# Side-chain requirements of an antibody Fv against a VOC domain-containing protein

The target is a VOC domain-containing protein from the PVC group, possibly represented here by a single domain. Its site spans strands, loops and a short helical stretch, and mixes charged, polar and hydrophobic residues.

Target sequence: MNVERVKYVIWANDMDRALNFYETVFDGEIAKRSEVISEVVVAGATIGIHGGGEGSVTWTGMTFQVADVVQGASEVKAAGGTLTREPQEEDGEPPHLAMCRDPEGNEFMLTRKRS

Starting Fv: VH: QVQLQQSGGGSVKPGGSLKLSCSASGFSLTGGFVSWVRQTPEKRLEWVASMFSKDTTKYPDTVKGRFTISRDTVKNIVYLQMSSLRSEDTAMYYCVRLKRFGYYWGQGTTVTVSS VL: DVLLTQTPLSLPVSLGEQASISCRSSQSLEDDDDYTYQEWYLQKPGQSPKLLIYKVSNRASGVPDRFSGSGSGTDFTLKISRVEAEDLGIYYCFQPLDVVLTFGGGTKLEIK

The two are predicted to dock like this:
């Protein structure tokens, strides 16, 4: 099988709110904007966002690797997301995982590269 | 269970006004894409209003300036305010809401404009 | 403006026959990712329209496999391999091009 493209699709009730979240939190580039299907590119990966979401909590399997998970978690909250599992507060070794939800109910992880 | 329950409608003389209501249950209308579609006596389906992100609205020229779509996000109700009604506005009016595949449709509300 | 032209407008059939309904769009309904803004709806007497086919060829939940959709670009077809009495009603071609909803003129499927 010769794969030409991989795209993830998530669901949004409010398309502008969803696009603003991924643009603000992850510096996503909006490659296509429509109320039915939009596309945001984050670090070369395409996230399709389909309208007609109903706010249902959905585990997407998306994982965003960032330099600082605690800082990233704060940015998620500031942009209207929530945490479903807080990064662990520790001296010496920064947390490597946070469990997050965007404003539309799509759940994802923040991770960091281990030293 | 997701449902759109419509109310309002009835008979009015030309030049009259009516306000249609569409109450949603099982999902939020906040920020979502909703529309009004009418079915004429000839069984043609015609789009008459859309409301989407940031409460932005759009109308076809045939009703622009006479019809206004709005929503109450606390009560989870979408409205269609119709004014300066004409005989050609006689139709079954449906509220519709974008879903993951296709649209949810209300049960329909009859509007009759006649002398 | 997108215009959807359905043919025929009236389709009398015998039970058990195949039925075929055509829809032509004034502009392409495709995008780069094979997403095509084309659907088929059935409205039975006294009911709201109900989704049969989305994205050209995907049957909605509960729709029997005797219904099939096909097409690309501007030309789309709905086929019913063996018409049953419950299939009677009006069929609409539909496209939700962003925030503007466009319907075909409808095809009334009825018994000869």
């Amino acid at each position: 099988m010769n794969v030409e493209r991989v795209k993830y699709v998530i669901w949004a009730n409010d398309m502008d709110r969803a696009l603003n979240f991924y643009e603000t939190v992850f510096d996503g580039e909006i490659a296509k904007r429509s109320e039915v299907i939009s596309e945001v590119v984050v670090a070369g990966a395409t996230i399709g966002i389909h309208g007609g979401g109903e706010g249902s909590v959905t585990w997407t399997g998306m994982t965003f690797q960032v330099a600082d998970v605690v800082q990233g978690a704060s940015e998620v909250k500031a942009a209207g997301g929530t945490l479903t599992r807080e990064p662990q507060e520790e001296d010496g070794e920064p947390p490597h995982l946070a469990m997050c939800r965007d404003p539309e109910g799509n759940e994802f992880m923040l991770t960091r590269k281990r030293s | 269970q997701v449902q759109l329950q419509q109310s309002g409608g009835g008979s009015v003389k030309p030049g009259g006004s009516l306000k249609l209501s569409c109450s949603a249950s099982g999902f939020s209308l906040t920020g979502g894409f909703v529309s009004w579609v009418r079915q004429t006596p000839e069984k043609r389906l015609e789009w008459v209003a859309s409301m989407f992100s940031k409460d932005t609205t759009k109308y076809p020229d045939t009703v622009k300036g006479r019809f206004t779509i709005s929503r109450d996000t606390v009560k989870n109700i979408v409205y269609l305010q119709m004014s300066s009604l004409r005989s050609e506005d006689t139709a079954m009016y449906y509220c519709v809401r974008l879903k993951r595949f296709g649209y949810y449709w209300g049960q329909g509300t009859t509007v009759t404009v006649s002398s | 403006d997108v215009l959807l032209t359905q043919t025929p407008l009236s389709l009398p059939v015998s039970l058990g026959e195949q039925a075929s309904i055509s829809c032509r769009s004034s502009q392409s309904l495709e995008d780069d990712d094979d997403y095509t803004y084309q659907e088929w709806y059935l409205q039975k007497p006294g009911q709201s329209p109900k989704l049969l086919i989305y994205k050209v060829s995907n049957r909605a939940s509960g729709v029997p496999d005797r219904f099939s959709g096909s097409g690309s670009g501007t030309d789309f077809t709905l086929k019913i391999s063996r018409v049953e009495a419950e299939d009677l009603g009006i069929y609409y071609c539909f496209q939700p091009l962003d925030v503007v909803l466009t319907f075909g003129g409808g095809t009334k499927l009825e018994i000869k």

Numbering is sequential along each chain. Binder residues are labelled heavy or light, and all others belong to the target. All structures and binding outcomes are computed, with no experimental measurement behind them. Each variant is made from, and compared with, the best design so far, termed the baseline.

## 1. Heavy S53H and R100L

In CDR-H2, heavy Ser53 rests against Asp16 and hydrogen-bonds to its backbone and to Glu35, while heavy Arg100 in CDR-H3 lies against Trp11. The variant is predicted to associate far less readily than the baseline. No reliable complex emerges. Histidine may be too bulky for the serine's niche, but the mutations cannot be separated.

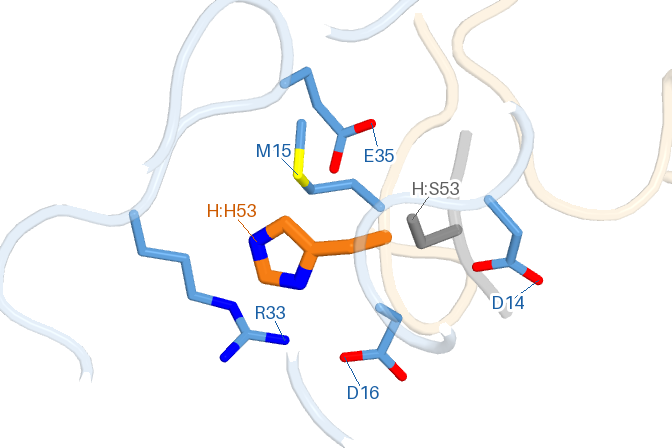
Heavy S53H near Asp16 and Glu35, with the old side chain gray, the new one orange and target residues blue. These views use one predicted model apiece and draw its polar contacts as dashes; some don't hold up in repeat predictions, and the text doesn't count them.

## 2. Heavy G31Y, S53Y and F101M

Heavy Ser53, the partner of Asp16 and Glu35, changes alongside heavy Gly31 (CDR-H1), which grazes Asn13 and Asp14, and heavy Phe101 (CDR-H3), which grazes Trp11. What these mutations do is greatly reduce predicted binding. The Fv cannot be placed with confidence, so crowding by the new tyrosines remains a conjecture.

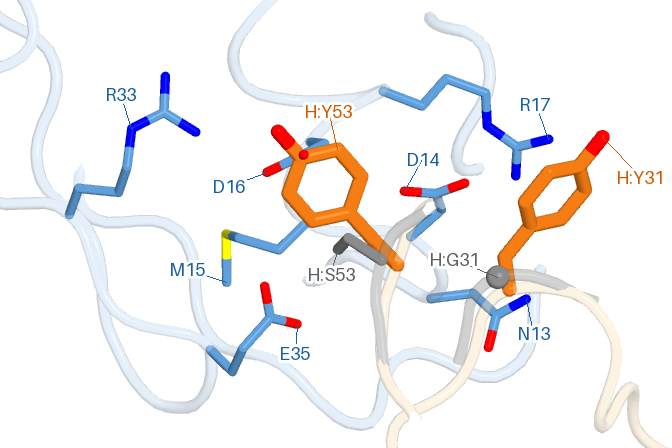
Heavy S53Y and G31Y, laid onto the earlier pose, near Asn13, Asp14, Asp16 and Glu35.

## 3. Heavy T30L and R97S, light Y37E

The heavy Thr30 backbone hydrogen-bonds to Asn13, and heavy Arg97 in CDR-H3 bonds to Asn13 and the Gly53 backbone. Light Tyr37 in CDR-L1 has no persistent contact. Much weaker binding is computed, and the binding geometry is uncertain. Losing the arginine's link between two target loops is one plausible cause.

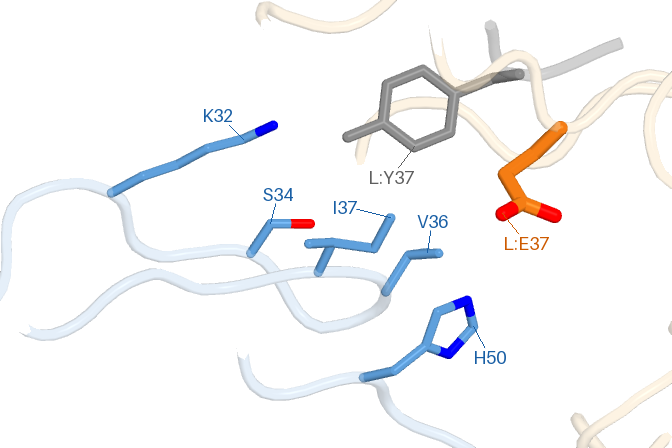
Light Y37E near Val36, Ile37 and His50.

## 4. Heavy K99G

Heavy Lys99 in CDR-H3 only brushes Gly51, Gly52 and Glu54. Relative to the baseline, predicted affinity is raised, and the mutation is carried forward. The glycine still brushes Gly51 and Gly52, light Asp98 gains a hydrogen bond to Ser34, and heavy Tyr104 loses its packing against Glu54. Removing a long, little-used side chain may help the loop settle against this glycine-rich stretch.

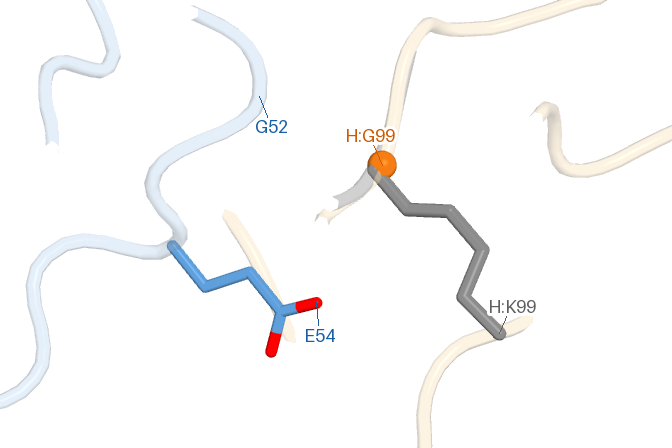
Heavy K99G near Gly52 and Glu54.

## 5. Heavy F52A

Heavy Phe52 in CDR-H2 lies against Glu35. Predicted affinity stays about the same, and the baseline stands. Alanine keeps the contact, although light Asp98 loses its bond to Ser34. The aromatic ring thus appears dispensable beside this acidic residue.

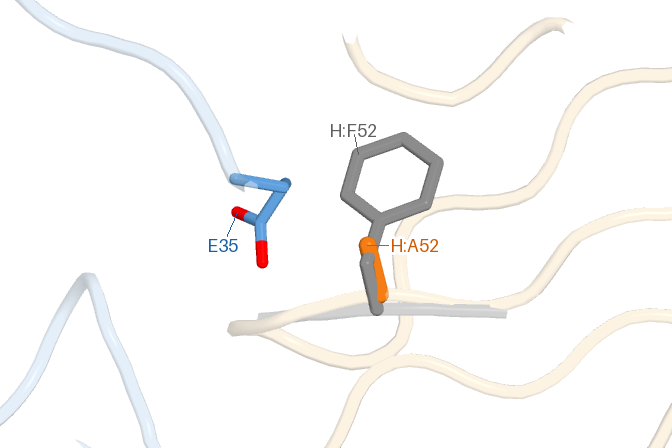
Heavy F52A beside Glu35.

## 6. Heavy S28K, Y103V and Y104H

Heavy Ser28 in CDR-H1 bonds to Asn13 through its backbone. In CDR-H3, heavy Tyr103 grazes Val36 and heavy Tyr104 hydrogen-bonds to Glu54. The variant is expected to associate far less readily. Lysine preserves the backbone bond, but valine makes no lasting contact and histidine scarcely reaches Glu54. Hydrogen bonds from heavy Thr30 and light Asp98 also disappear, suggesting a broad disturbance attributable to no single mutation.

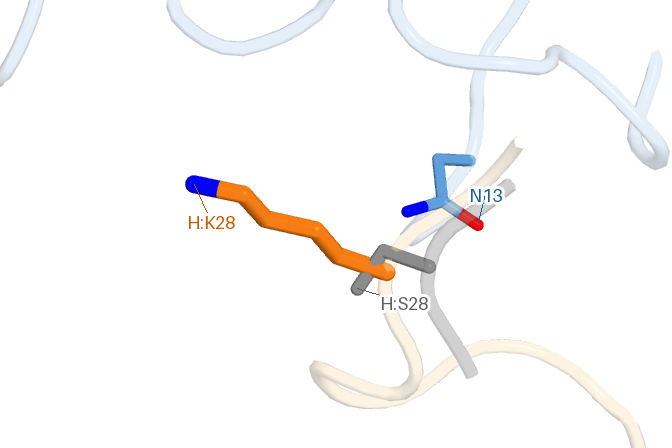
Heavy S28K beside Asn13.

## 7. Heavy F52H and G99T

Heavy Phe52 contacts Glu35, and heavy Gly99 skims Gly51 and Gly52. What this pair does is sharply reduce modelled binding, leaving no dependable pose. A branched threonine may restrict CDR-H3 where glycine allows freedom, though the histidine could equally be responsible.

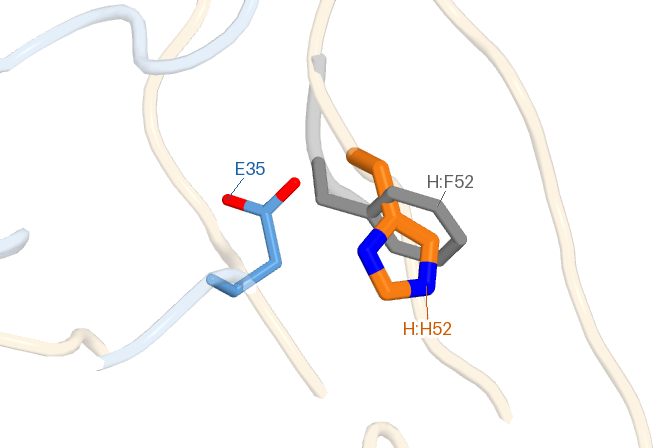
Heavy F52H beside Glu35.

## 8. Heavy G31E

Heavy Gly31 makes only marginal contact with Asn13 and Asp14. Weaker binding is computed for this variant. Glutamate packs against Asn13 and forms a salt bridge with Arg17, but the backbones of heavy Ser28 and Thr30 release Asn13. The new charge pair apparently fails to repay those hydrogen bonds.

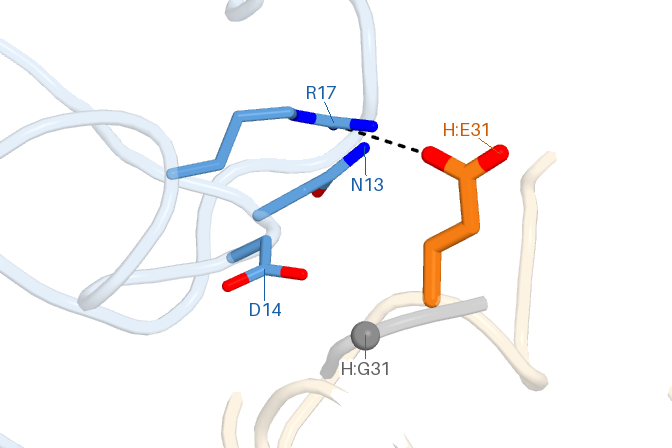
Heavy G31E near Asn13, Asp14 and Arg17.

## 9. Heavy R97I, light D31G and Y35M

Heavy Arg97 bonds to Asn13 and the backbone of Gly52 and Gly53. In CDR-L1, light Asp31 forms a salt bridge with Lys32, while light Tyr35 has no stable partner. Relative to the baseline, predicted affinity is greatly lowered. None of the replacements engages the target consistently. Losing polar anchors on both chains probably outweighs gains elsewhere, such as a backbone bond between heavy Arg100 and Gly52.

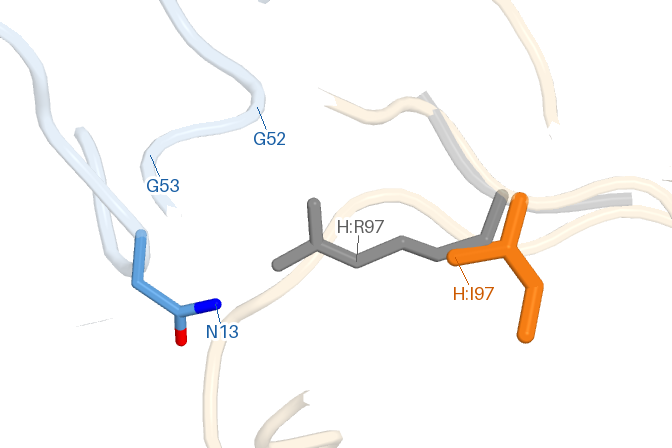
Heavy R97I near Asn13, Gly52 and Gly53.

## 10. Heavy G31S

Serine adds a small polar side chain where heavy Gly31 grazes Asn13 and Asp14. Predicted affinity goes down. Serine hydrogen-bonds to Asn13 and rests against Asp14, yet heavy Ser28 and Thr30 again lose their backbone bonds. Because glutamate causes the same loss, this loop arrangement likely depends on glycine.

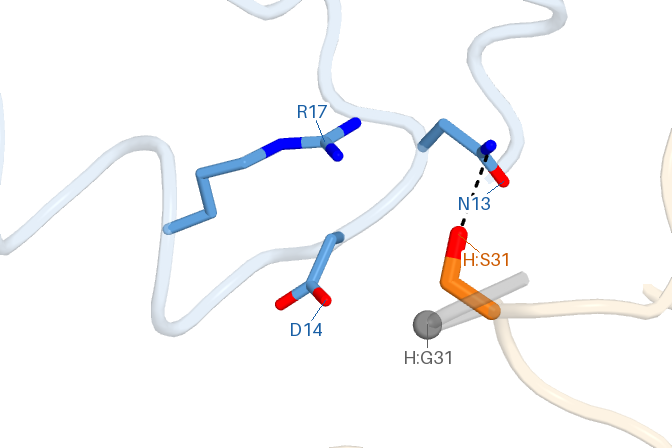
Heavy G31S near Asn13, Asp14 and Arg17.

## 11. Heavy F33L, light Y37F

Heavy Phe33 in CDR-H1 brushes Asn13 and Glu35, and in this baseline light Tyr37 lies against Val36 and Ile37. The variant is predicted to associate about as readily as the baseline and is not retained. Leucine finds no regular contact, whereas phenylalanine preserves the tyrosine's packing, suggesting that this hydrophobic patch needs no hydroxyl.

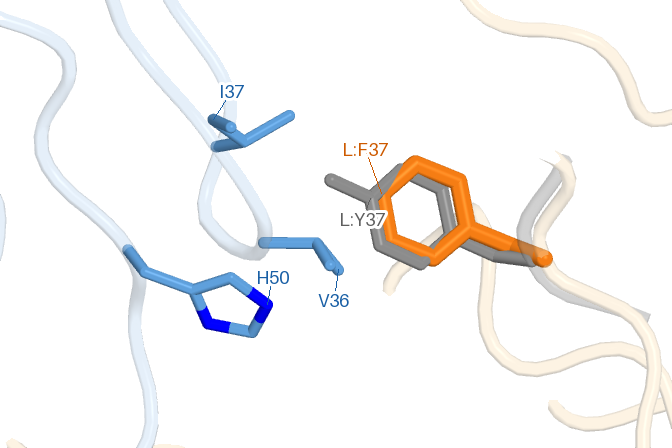
Light Y37F near Val36, Ile37 and His50.

## 12. Heavy Y103F, light Y35F and Y37F

Three tyrosines lose their hydroxyls: heavy Tyr103, which grazes Val36, light Tyr35, which is unengaged, and light Tyr37, which covers Val36 and Ile37. What the mutations do is boost predicted binding, and all enter the baseline.

Heavy Phe103 has no lasting contact, but light Phe35 meets Ile37 and light Phe37 adds His50 to its partners. Light Asp32 gains salt bridges to Lys7 and Lys32, while light Asp98 loses its bonds to Ser34 and Glu35. Less polar rings may seat CDR-L1 better on the hydrophobic patch, although the credit belongs to the set.

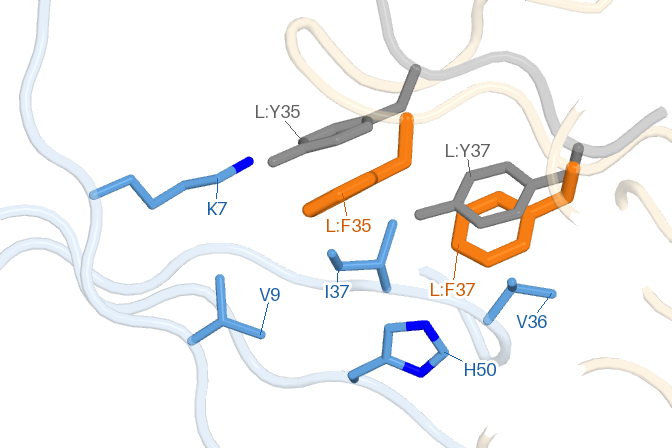
Light Y35F and Y37F near Val36, Ile37 and His50.

## 13. Heavy F52A and Y104I

Heavy Phe52 rests against Glu35, and heavy Tyr104 hydrogen-bonds to Glu54. Tighter binding is computed, and both mutations are carried forward. Alanine retains Glu35, isoleucine has no persistent contact, and heavy Phe33 and Leu98 now pack against Val36. The benefit may therefore be indirect, through loop repacking. Heavy F52A alone is neutral on an earlier baseline, which hints at a role for heavy Y104I or the combination.

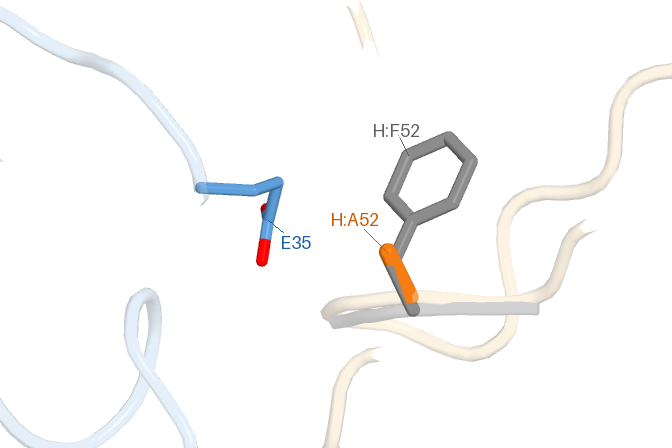
Heavy F52A beside Glu35.

## 14. Light D33F

Light Asp33 in CDR-L1 pairs with Arg5 but lies near the similarly charged Glu39. Predicted affinity is neither clearly raised nor lowered, so the baseline stands. Phenylalanine packs against Arg5, Val6, Lys7 and Thr46, while light Asp32 loses its bridge to Lys7. Added packing seems to offset the lost charge pairs.

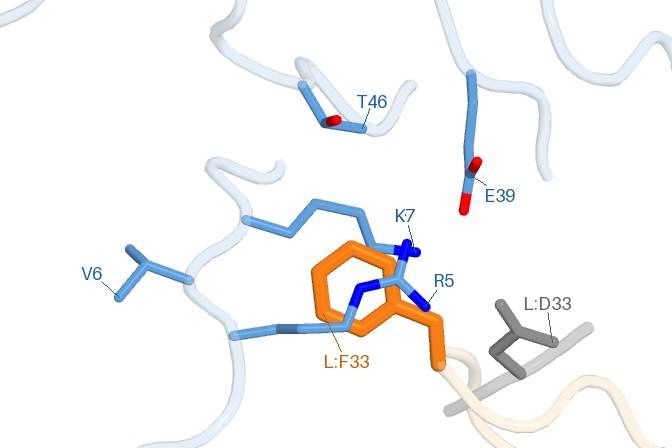
Light D33F near Arg5, Val6, Lys7, Glu39 and Thr46.

## 15. Heavy L98P and R100N

In CDR-H3, heavy Leu98 contacts Val36, Gly51 and Gly52, while heavy Arg100 lies against Trp11 and by now forms a salt bridge with Glu54. Predicted affinity stays about the same, and neither mutation is kept. Proline only skims the target, and asparagine retains just Trp11. New packing by heavy Ser53 (Asp14, Met15) and light Phe35 (Val9) may compensate.

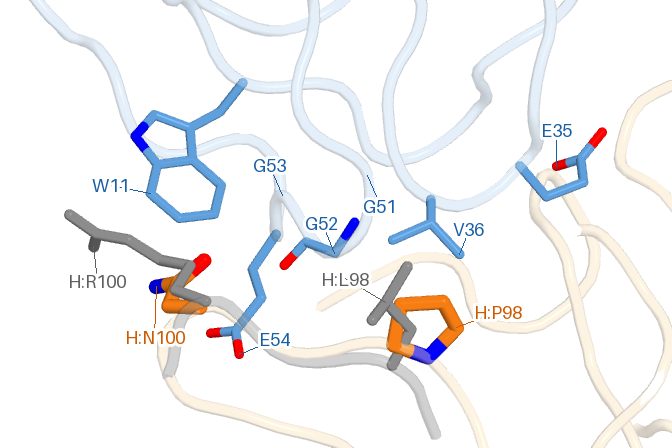
Heavy L98P and R100N near Trp11, Val36, Gly51, Gly52 and Glu54.

## 16. Heavy S28T and R97Y

The heavy Ser28 backbone bonds to Asn13, and heavy Arg97 links Asn13 with Gly52 and Gly53. The variant is predicted to associate less readily. Threonine only grazes Asn13, while tyrosine keeps an Asn13 bond but releases both glycines. A lone hydroxyl probably cannot replace arginine's several donors, though the threonine may contribute.

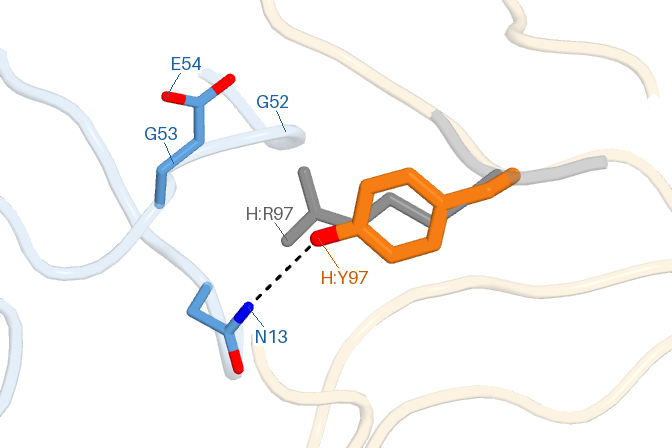
Heavy R97Y near Asn13, Gly52, Gly53 and Glu54.

## 17. Heavy S28A and R97Y

Tyrosine again replaces heavy Arg97 between Asn13 and the glycine loop, now with alanine replacing heavy Ser28 beside Asn13. What this pair does is greatly reduce predicted binding. Both residues bond to Asn13, but the glycine contacts vanish, as does the bridge from light Asp31 to Lys32. The shared loss of arginine is again suspect. Local contacts do not explain why alanine fares worse than threonine.

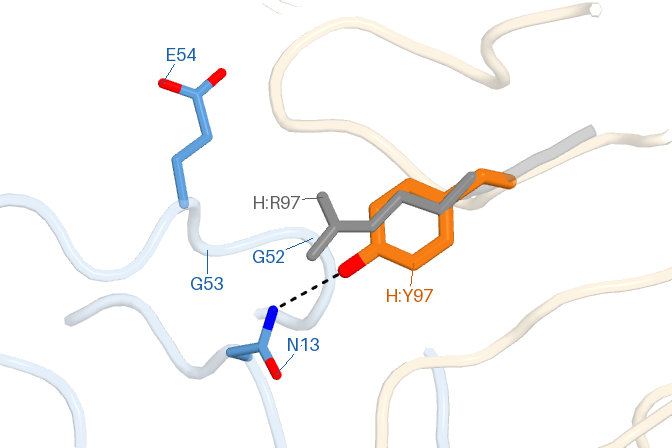
Heavy R97Y, in the variant with heavy S28A, near Asn13, Gly52 and Gly53.

## The resulting design and the target's preferences

The best design is variant 13, which carries heavy F52A, K99G, Y103F and Y104I with light Y35F and Y37F. It is predicted to bind far better than the starting Fv, through a confidently modelled interface.

Final Fv: VH: QVQLQQSGGGSVKPGGSLKLSCSASGFSLTGGFVSWVRQTPEKRLEWVASMASKDTTKYPDTVKGRFTISRDTVKNIVYLQMSSLRSEDTAMYYCVRLGRFGFIWGQGTTVTVSS VL: DVLLTQTPLSLPVSLGEQASISCRSSQSLEDDDDFTFQEWYLQKPGQSPKLLIYKVSNRASGVPDRFSGSGSGTDFTLKISRVEAEDLGIYYCFQPLDVVLTFGGGTKLEIK

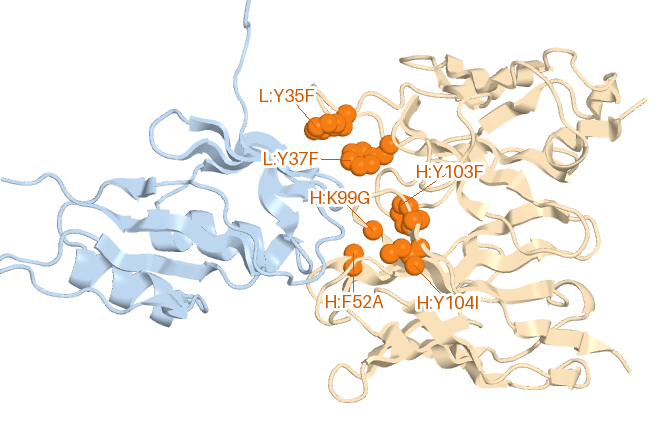
The final complex, with the target pale blue, the binder pale orange and side chains that differ from the start as orange spheres.

On the heavy chain, the predictions favor arginine at 97, bonding to Asn13, Gly52 and Gly53, and a small hydroxyl at 53, between Asp16 and Glu35, although both inferences rest on combined mutations. They also favor glycine at heavy 31, where the loop's backbone holds Asn13, and at heavy 99, beside the target's glycines. Alanine suffices at heavy 52, and heavy 104 need not bond to Glu54.

On the light chain, they favor phenylalanines at 35 and 37 over the patch formed by Val36, Ile37 and His50, with aspartates at light 31 to 34 facing Arg5, Lys7 and Lys32. Light 33 tolerates phenylalanine, and heavy 98 and 100 tolerate joint replacement. The changes to avoid are bulky rings at heavy 53, loss of heavy Arg97, and side chains at heavy 31 that gain contacts at the expense of backbone hydrogen bonds.